User: The target is a helix-turn-helix protein from Bradyrhizobium.

Target sequence: MRPRKPAYTLRLLARNVRERRLRKSWTQYDLADETGLRQALVSQVEAEKANPTLRSLHRIASALGVQVAELLLPQGTVLARGTKPAARGGGKKSTKKAGSPAKSRPR

Starting binder: SREELKREYERALEDTRLWAEWQREERERRKAAAEAAGDPAAVKEAEEEEDEDEAWQAIIEILERIIRRL

Here is the predicted structure of the unmutated complex.
Amino acid sequence: MRPRKPAYTLRLLARNVRERRLRKSWTQYDLADETGLRQALVSQVEAEKANPTLRSLHRIASALGVQVAELLLPQGTVLARGTKPAARGGGKKSTKKAGSPAKSRPR
Amino acid sequence: SREELKREYERALEDTRLWAEWQREERERRKAAAEAAGDPAAVKEAEEEEDEDEAWQAIIEILERIIRRL
């Protein structure tokens, strides 16, 4: 039995890893050293030939300063992880009840 | 176009689900082989990797949330 390979996502991973590694001016050896992975694995990831474990993906993402999800999406995707804490406490919803719905029903 | 972007993200999500499933099946196969071989250390190693299933689901949930915002 042969499950279908996630070829599209493997290609996205390869492109994202290479782009972000190059932004840091890192060789594949530098990325391997930072992640603790073998250079051959890093090379195979960038060649779309590897099936890295999730643990390896987390090591790569951590070294590159991104989340794993960013490596699995089209190039140029930026997760806004640090821009909006879910709890925007003090202004959680100033009331809009003066706002819209009730007053637009006079007709 | 937003529709083209959404389709690309949905394709990536679908492939990521396939990847998570592939990894889970590989782990189950390794665990079964370790059990058949009577290798308790290998069974334990495979069991410790079972939390990766939850980690894959967390990634999938992130992708789903992104797509819902498109």
């Amino acid at each position: 039995m042969r499950p279908r390979k996630p070829a599209y996502t493997l290609r996205l991973l390869a492109r994202n890893v290479r782009e972000r590694r190059l932004r840091k001016s890192w060789t594949q050896y530098d990325l391997a050293d930072e992640t603790g992975l073998r250079q051959a694995l890093v090379s195979q990831v960038e060649a779309e030939k590897a099936n890295p474990t999730l643990r390896s993906l987390h090591r790569i993402a951590s070294a590159l300063g991104v989340q794993v999800a960013e490596l699995l999406l089209p190039q140029g995707t930026v997760l806004a992880r640090g821009t909006k804490p879910a709890a925007r406490g003090g202004g959680k919803k100033s009331t809009k009840k003066a706002g819209s719905p009730a007053k637009s029903r006079p007709r | 176009s937003r529709e083209e972007l959404k389709r690309e993200y949905e394709r990536a999500l679908e492939d990521t689900r396939l990847w998570a499933e592939w990894q889970r099946e590989e782990r189950e196969r390794r665990k079964a082989a370790a059990e058949a071989a009577g290798d308790p250390a290998a069974v334990k190693e495979a069991e410790e990797e079972e939390d990766e299933d939850e980690a894959w689901q967390a990634i999938i949930e992130i992708l789903e949330r992104i797509i819902r915002r498109l």

Expert: Every structure and outcome here is a computed prediction, with no binding measurements behind it.

User: The first trial swaps binder tyrosine 9 to phenylalanine and alanine 55 to leucine. What happens?

Expert: The pair is predicted to be tolerated, and the starting design remains the incumbent. Phe9, in the first helix, still lies against target Leu73, Pro74 and Thr77, but lacks the hydroxyl that hydrogen-bonded to Thr77. Leu55, in the second helix, meets target Leu54 more fully than alanine did.

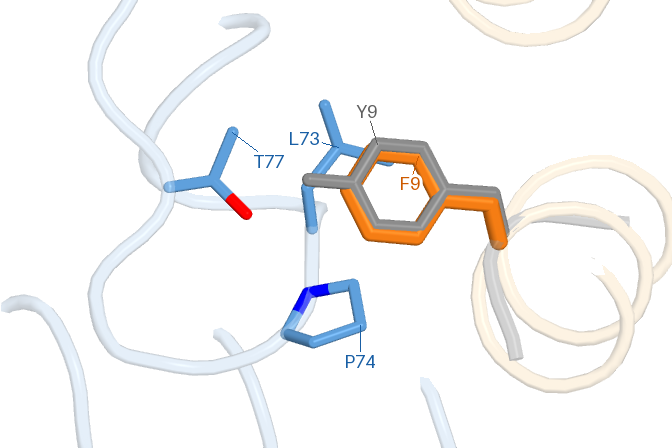
Tyrosine 9 to phenylalanine beside target Leu73, Pro74 and Thr77, with the old side chain gray, the new one orange and target residues blue. Here and below, any dashes link polar atoms that lie close in one sampled model; a bond that most other predictions lack is treated as absent in the text.

User: What about aspartate 15 to glutamate with tryptophan 19 to leucine?

Expert: The score is essentially level, so neither is kept. Glu15 preserves the hydrogen bonds to the backbone of target Ala7, Tyr8 and Thr9. Leu19 retains only target Pro6, giving up Thr9, Leu10, Pro52, Leu57 and a hydrogen bond to Asn51. The contacts don't explain why that costs so little.

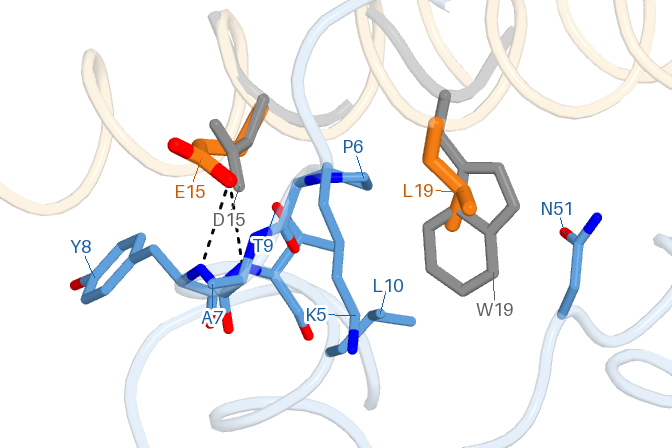
Aspartate 15 to glutamate and tryptophan 19 to leucine, with target Lys5 through Leu10 and Asn51.

User: And glutamate 8 to arginine with tryptophan 22 to leucine?

Expert: This is predicted to be advantageous and becomes the incumbent. Binder residue 8 only grazes target Tyr8 and Pro74, before and after. Trp22 rested on target Lys5, Pro6 and Asn51, whereas Leu22 just brushes Arg4, Lys5 and Pro6. Added contact doesn't account for the gain, and neither swap can be credited alone.

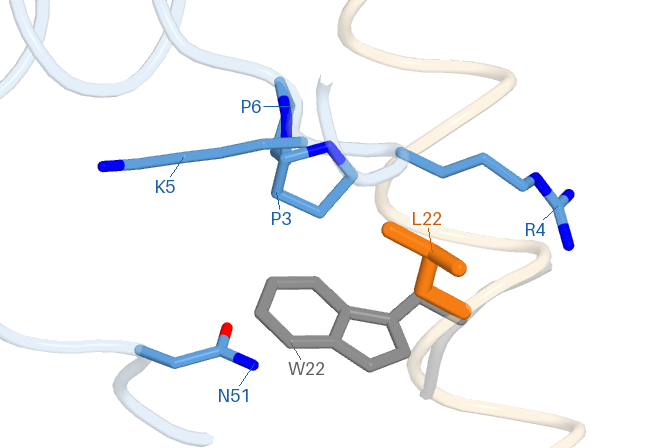
Tryptophan 22 to leucine, with target Pro3 through Pro6 and Asn51.

User: How does tyrosine 9 to valine do?

Expert: The modelled interaction gets stronger, and Val9 is carried forward. It keeps target Leu73 and Pro74 while letting go of Thr77, hydrogen bond included. A compact nonpolar side chain seems sufficient against this leucine and proline.

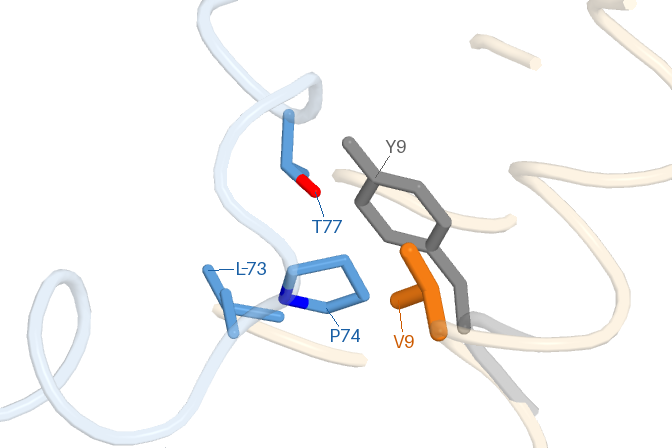
Tyrosine 9 to valine, with target Leu73, Pro74 and Thr77.

User: What follows from alanine 12 to histidine with tryptophan 56 to leucine?

Expert: A large predicted loss, so the incumbent stands. Ala12 sat against target Tyr8, its backbone hydrogen-bonded to Thr9. His12 also reaches target Leu12 and the Leu72 backbone, but binder Arg8 and Val9 lose target Pro74. The ring may pry the first helix away, though Leu56, still on target Leu54, could share the blame.

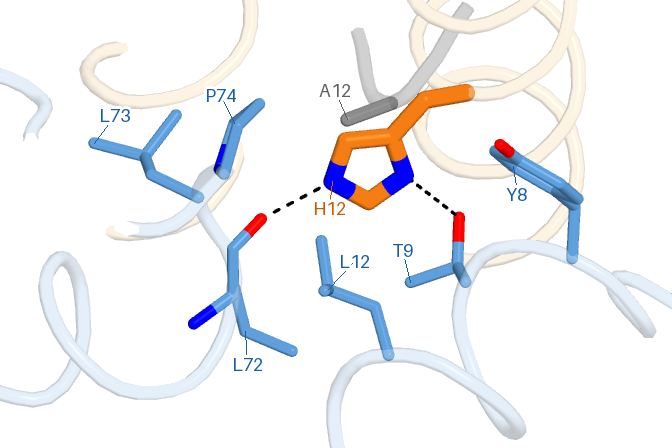
Alanine 12 to histidine, with target Tyr8, Thr9, Leu12 and Leu72 through Pro74.

User: And isoleucine 59 to phenylalanine?

Expert: It is inferior by the score and is dropped. Ile59, in the second helix, contacts target Val68 and Ala69, and the ring adds Leu54 and Leu72. However, binder Val9 loses target Leu73, and binder Asp15 loses contact with target Tyr8 and its bond to Ala7. The bulk may shift how the binder sits.

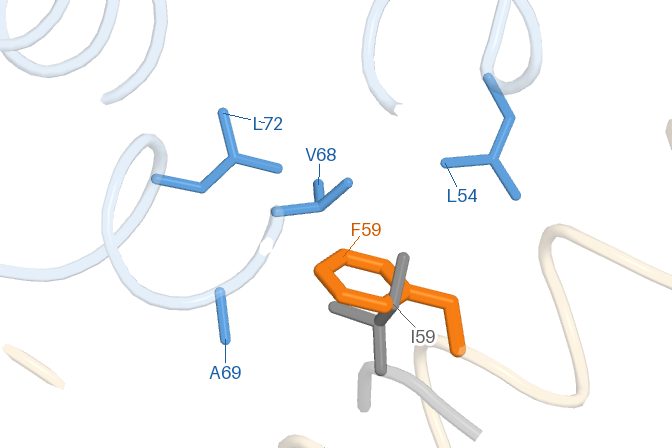
Isoleucine 59 to phenylalanine, with target Leu54, Val68, Ala69 and Leu72.

User: What does isoleucine 66 to proline do?

Expert: It is predicted to destabilize the complex, so Ile66 stays. Isoleucine spans target Leu73, Thr77 and Leu79, while proline reaches only Leu79. Proline also cannot donate a backbone hydrogen bond, which may disturb the end of the second helix.

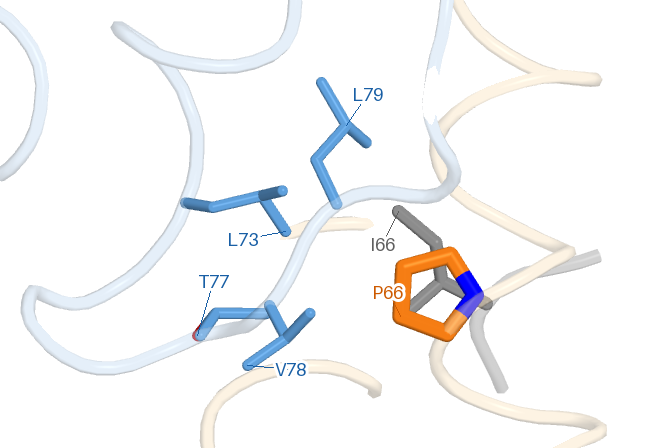
Isoleucine 66 to proline, with target Leu73 and Thr77 through Leu79.

User: What about isoleucine 59 to alanine?

Expert: The modelled interaction gets weaker, and the swap is discarded. Alanine makes no lasting target contact, leaving isoleucine's place on Val68 and Ala69. Since phenylalanine also loses, this nonpolar patch appears to suit a medium-sized side chain.

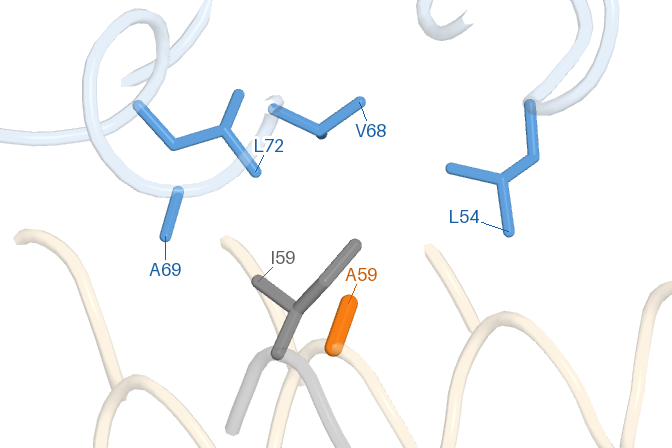
Isoleucine 59 to alanine, with target Leu54, Val68, Ala69 and Leu72.

User: How do arginine 8 to isoleucine and threonine 16 to isoleucine fare together?

Expert: They are predicted to be severely damaging, and neither is kept. Ile8 adds target Tyr8 to arginine's contact with Pro74, and Ile16 presses on target Leu72, which threonine only skimmed. Meanwhile binder Val9 loses target Pro74, and binder Asp15 loses its bond to target Ala7. The new contacts may unseat the first helix.

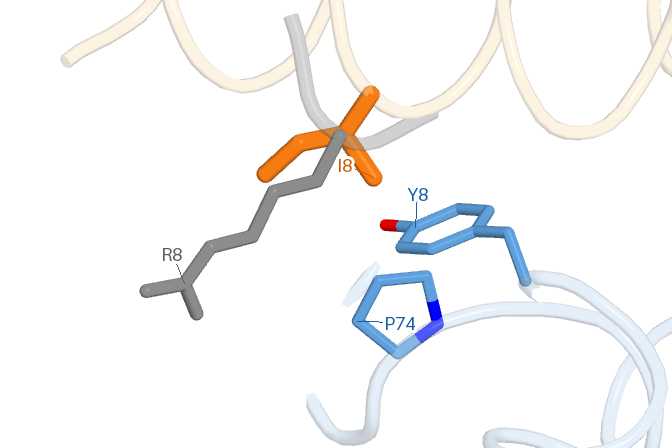
Arginine 8 to isoleucine, with target Tyr8 and Pro74.

User: And arginine 8 to glutamate with leucine 18 to alanine?

Expert: The result is far inferior by the score, leaving the incumbent in place. Glu8 touches target Pro74 just as arginine does. Leu18 covered target Arg4, Lys5 and Pro6, but alanine scarcely reaches Arg4. That lost cover could matter, as could the charge reversal.

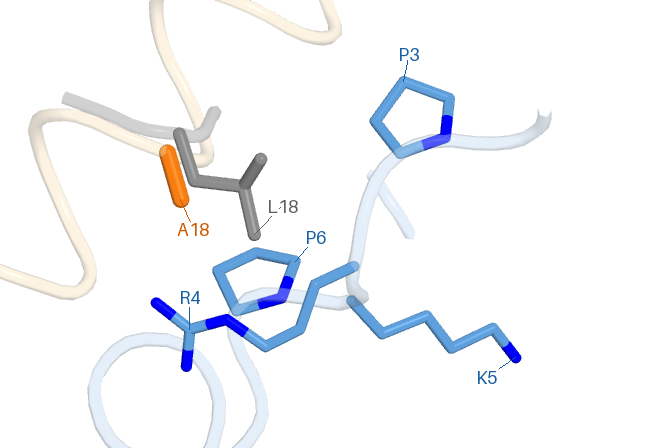
Leucine 18 to alanine, with target Pro3 through Pro6.

User: What comes of threonine 16 to arginine with glutamine 23 to leucine?

Expert: The predicted loss is large, and both are rejected. Thr16 lay lightly against target Thr9 and Leu72, and Gln23 hydrogen-bonded to target Asn51. The variant cannot be placed reliably, so its contacts are unknown. Arginine might crowd the interface, and leucine's side chain cannot hydrogen-bond.

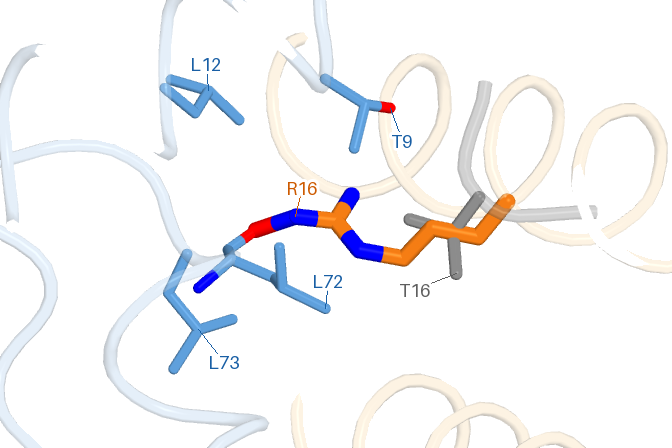
Threonine 16 to arginine, with target Thr9, Leu12, Leu72 and Leu73.

User: What about glutamate 52 to aspartate with leucine 63 to isoleucine?

Expert: The pair is predicted to stabilize the complex and gives a new incumbent. In the second helix, Asp52 keeps target Leu54 but loses the salt bridge to Arg55, while Ile63 keeps target Leu73. Binder Gln23 gains a hydrogen bond to the target's Pro52 backbone. A subtle improvement in fit is plausible, but the contacts don't settle it.

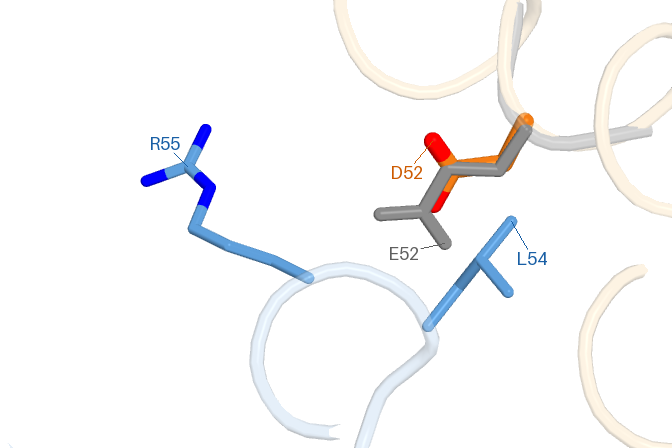
Glutamate 52 to aspartate, with target Leu54 and Arg55.

User: And aspartate 15 to leucine with arginine 65 to asparagine?

Expert: These are predicted to be damaging and are set aside. Leu15 touches only target Pro6, losing the backbone hydrogen bonds to Ala7, Tyr8 and Thr9. Binder residue 65 has no stable target contact either way. Leucine may fit poorly against that polar backbone, or asparagine, a poor helix former, may weaken the second helix.

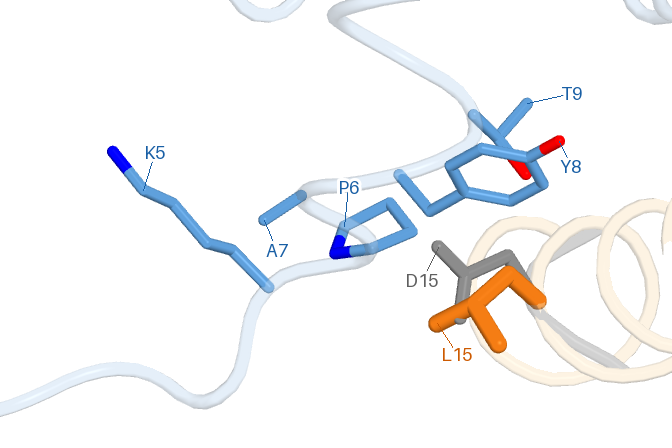
Aspartate 15 to leucine, with target Lys5 through Thr9.

User: How about aspartate 15 to glycine with arginine 69 to lysine?

Expert: The score hardly moves, and the incumbent stays. Gly15 also forfeits those hydrogen bonds, so they appear dispensable. Lys69 loses a faint contact with target Ala80. A new salt bridge from binder Glu21 to target Arg4, and contact between binder Trp19 and target Leu13, may compensate.

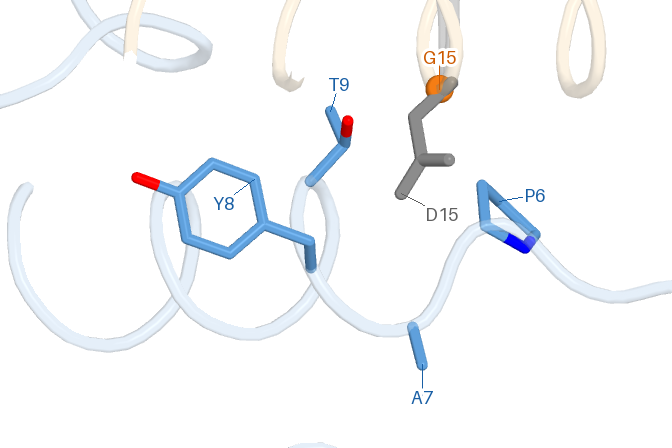
Aspartate 15 to glycine, with target Pro6 through Thr9.

User: What happens with valine 9 to tryptophan and isoleucine 63 to valine?

Expert: The modelled interaction gets much weaker, so both are dropped. Trp9 extends from target Pro74 to Leu73 and Thr77, and Val63 stays on Leu73. But binder Leu5 loses target Pro74, and binder Trp19 loses its bond to target Asn51. The large ring may displace the helix, though valine's part is unresolved.

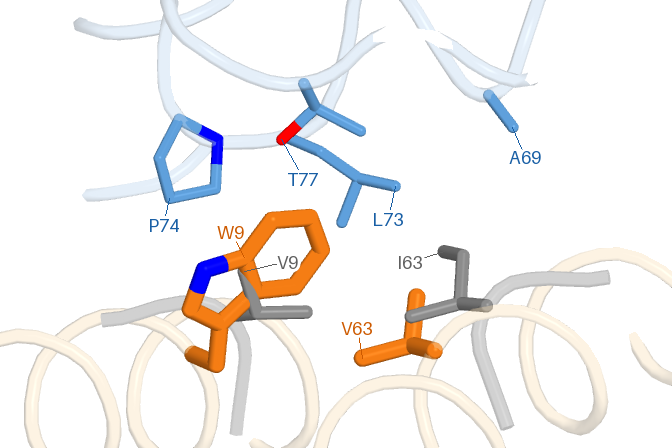
Valine 9 to tryptophan and isoleucine 63 to valine, with target Ala69, Leu73, Pro74 and Thr77.

User: And aspartate 15 to methionine with arginine 69 to isoleucine?

Expert: They are predicted to be tolerated, without replacing the incumbent. Met15 keeps only target Pro6, and Ile69 makes no lasting target contact. As with glycine, binder Glu21 pairs with target Arg4. Lost hydrogen bonds alone therefore seem not to explain the Leu15 result.

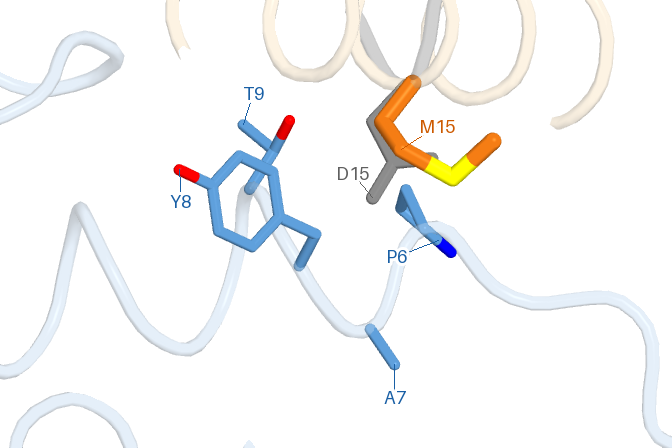
Aspartate 15 to methionine, with target Pro6 through Thr9.

User: What about alanine 55 to valine with isoleucine 63 to methionine?

Expert: The predicted effect is neutral, so neither is adopted. Val55 sits more closely on target Leu54, and Met63 reaches target Leu72 as well as Leu73. This surface seems to accept extra nonpolar contact without rewarding it.

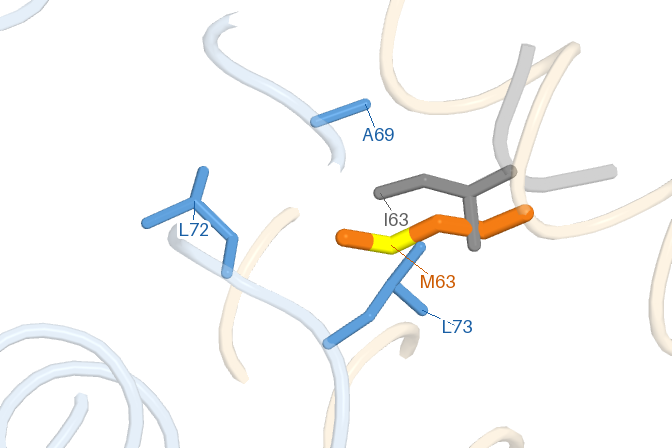
Isoleucine 63 to methionine, with target Ala69, Leu72 and Leu73.

User: How does aspartate 15 to asparagine do with arginine 69 to lysine?

Expert: It scores about even with the incumbent, which stays. Asn15 keeps the backbone hydrogen bonds to target Ala7 and Tyr8 but not Thr9, and Lys69 again sits clear of the target. A negative charge at binder position 15 appears unnecessary.

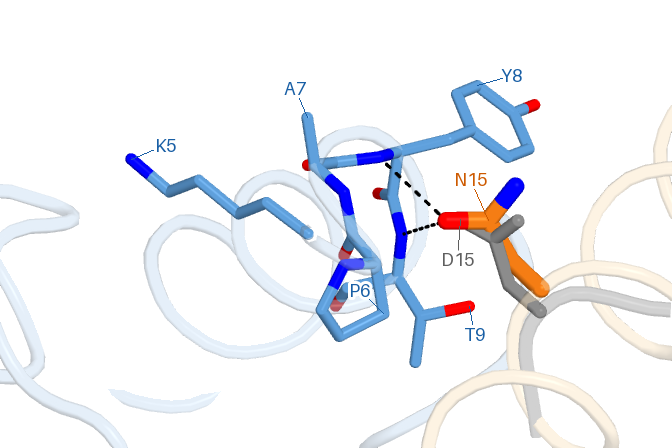
Aspartate 15 to asparagine, with target Lys5 through Thr9.

User: And glutamate 45 to arginine?

Expert: No real change is predicted, and Glu45 stays. Neither side chain holds a target contact from this second-helix position, which probably explains why reversing the charge matters little.

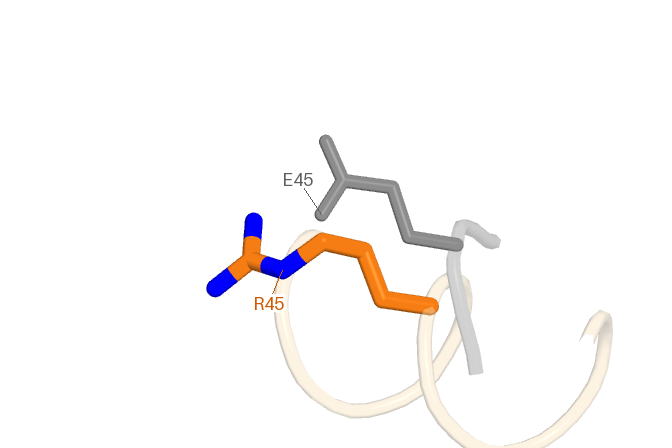
Glutamate 45 to arginine, with no target residue near enough to draw.

User: Which design is best overall, and what does this target want?

Expert: The best carries Arg8, Val9, Leu22, Asp52 and Ile63. It is far superior to the start by the score, and its interface is predicted with confidence.

Final binder: SREELKRRVERALEDTRLWAELQREERERRKAAAEAAGDPAAVKEAEEEEDDDEAWQAIIEIIERIIRRL

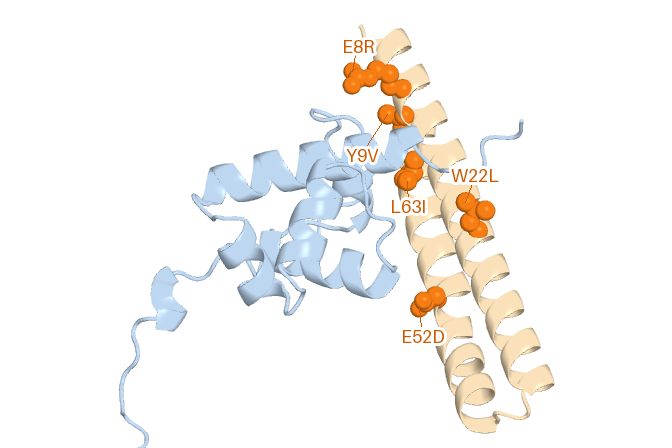
The whole final complex, with the target pale blue, the binder pale orange and side chains that differ from the start as orange spheres.

The predictions favor moderately sized nonpolar side chains. The clearest evidence, from single swaps, supports binder Val9 on target Pro74, Ile59 on target Val68 and Ala69, and Ile66 on target Leu79. Binder Ile63 covers target Leu73, while Asp52 and Trp56 meet target Leu54.

Along the binder's first helix, paired swaps tentatively favor keeping Arg8, small residues at 12 and 16, Leu18 against target Arg4 and Lys5, and polar Gln23 by the target's Pro52 backbone. Binder Asp15 and Trp19 make extensive contacts around target Pro6 and Thr9, yet both can be replaced at little predicted cost.

The predictions argue against alanine or phenylalanine at binder position 59, proline at 66 and, less certainly, tryptophan at 9 or added bulk at 12 and 16. Extra contact at one position often comes with losses elsewhere, so the fit of both helices appears to matter most.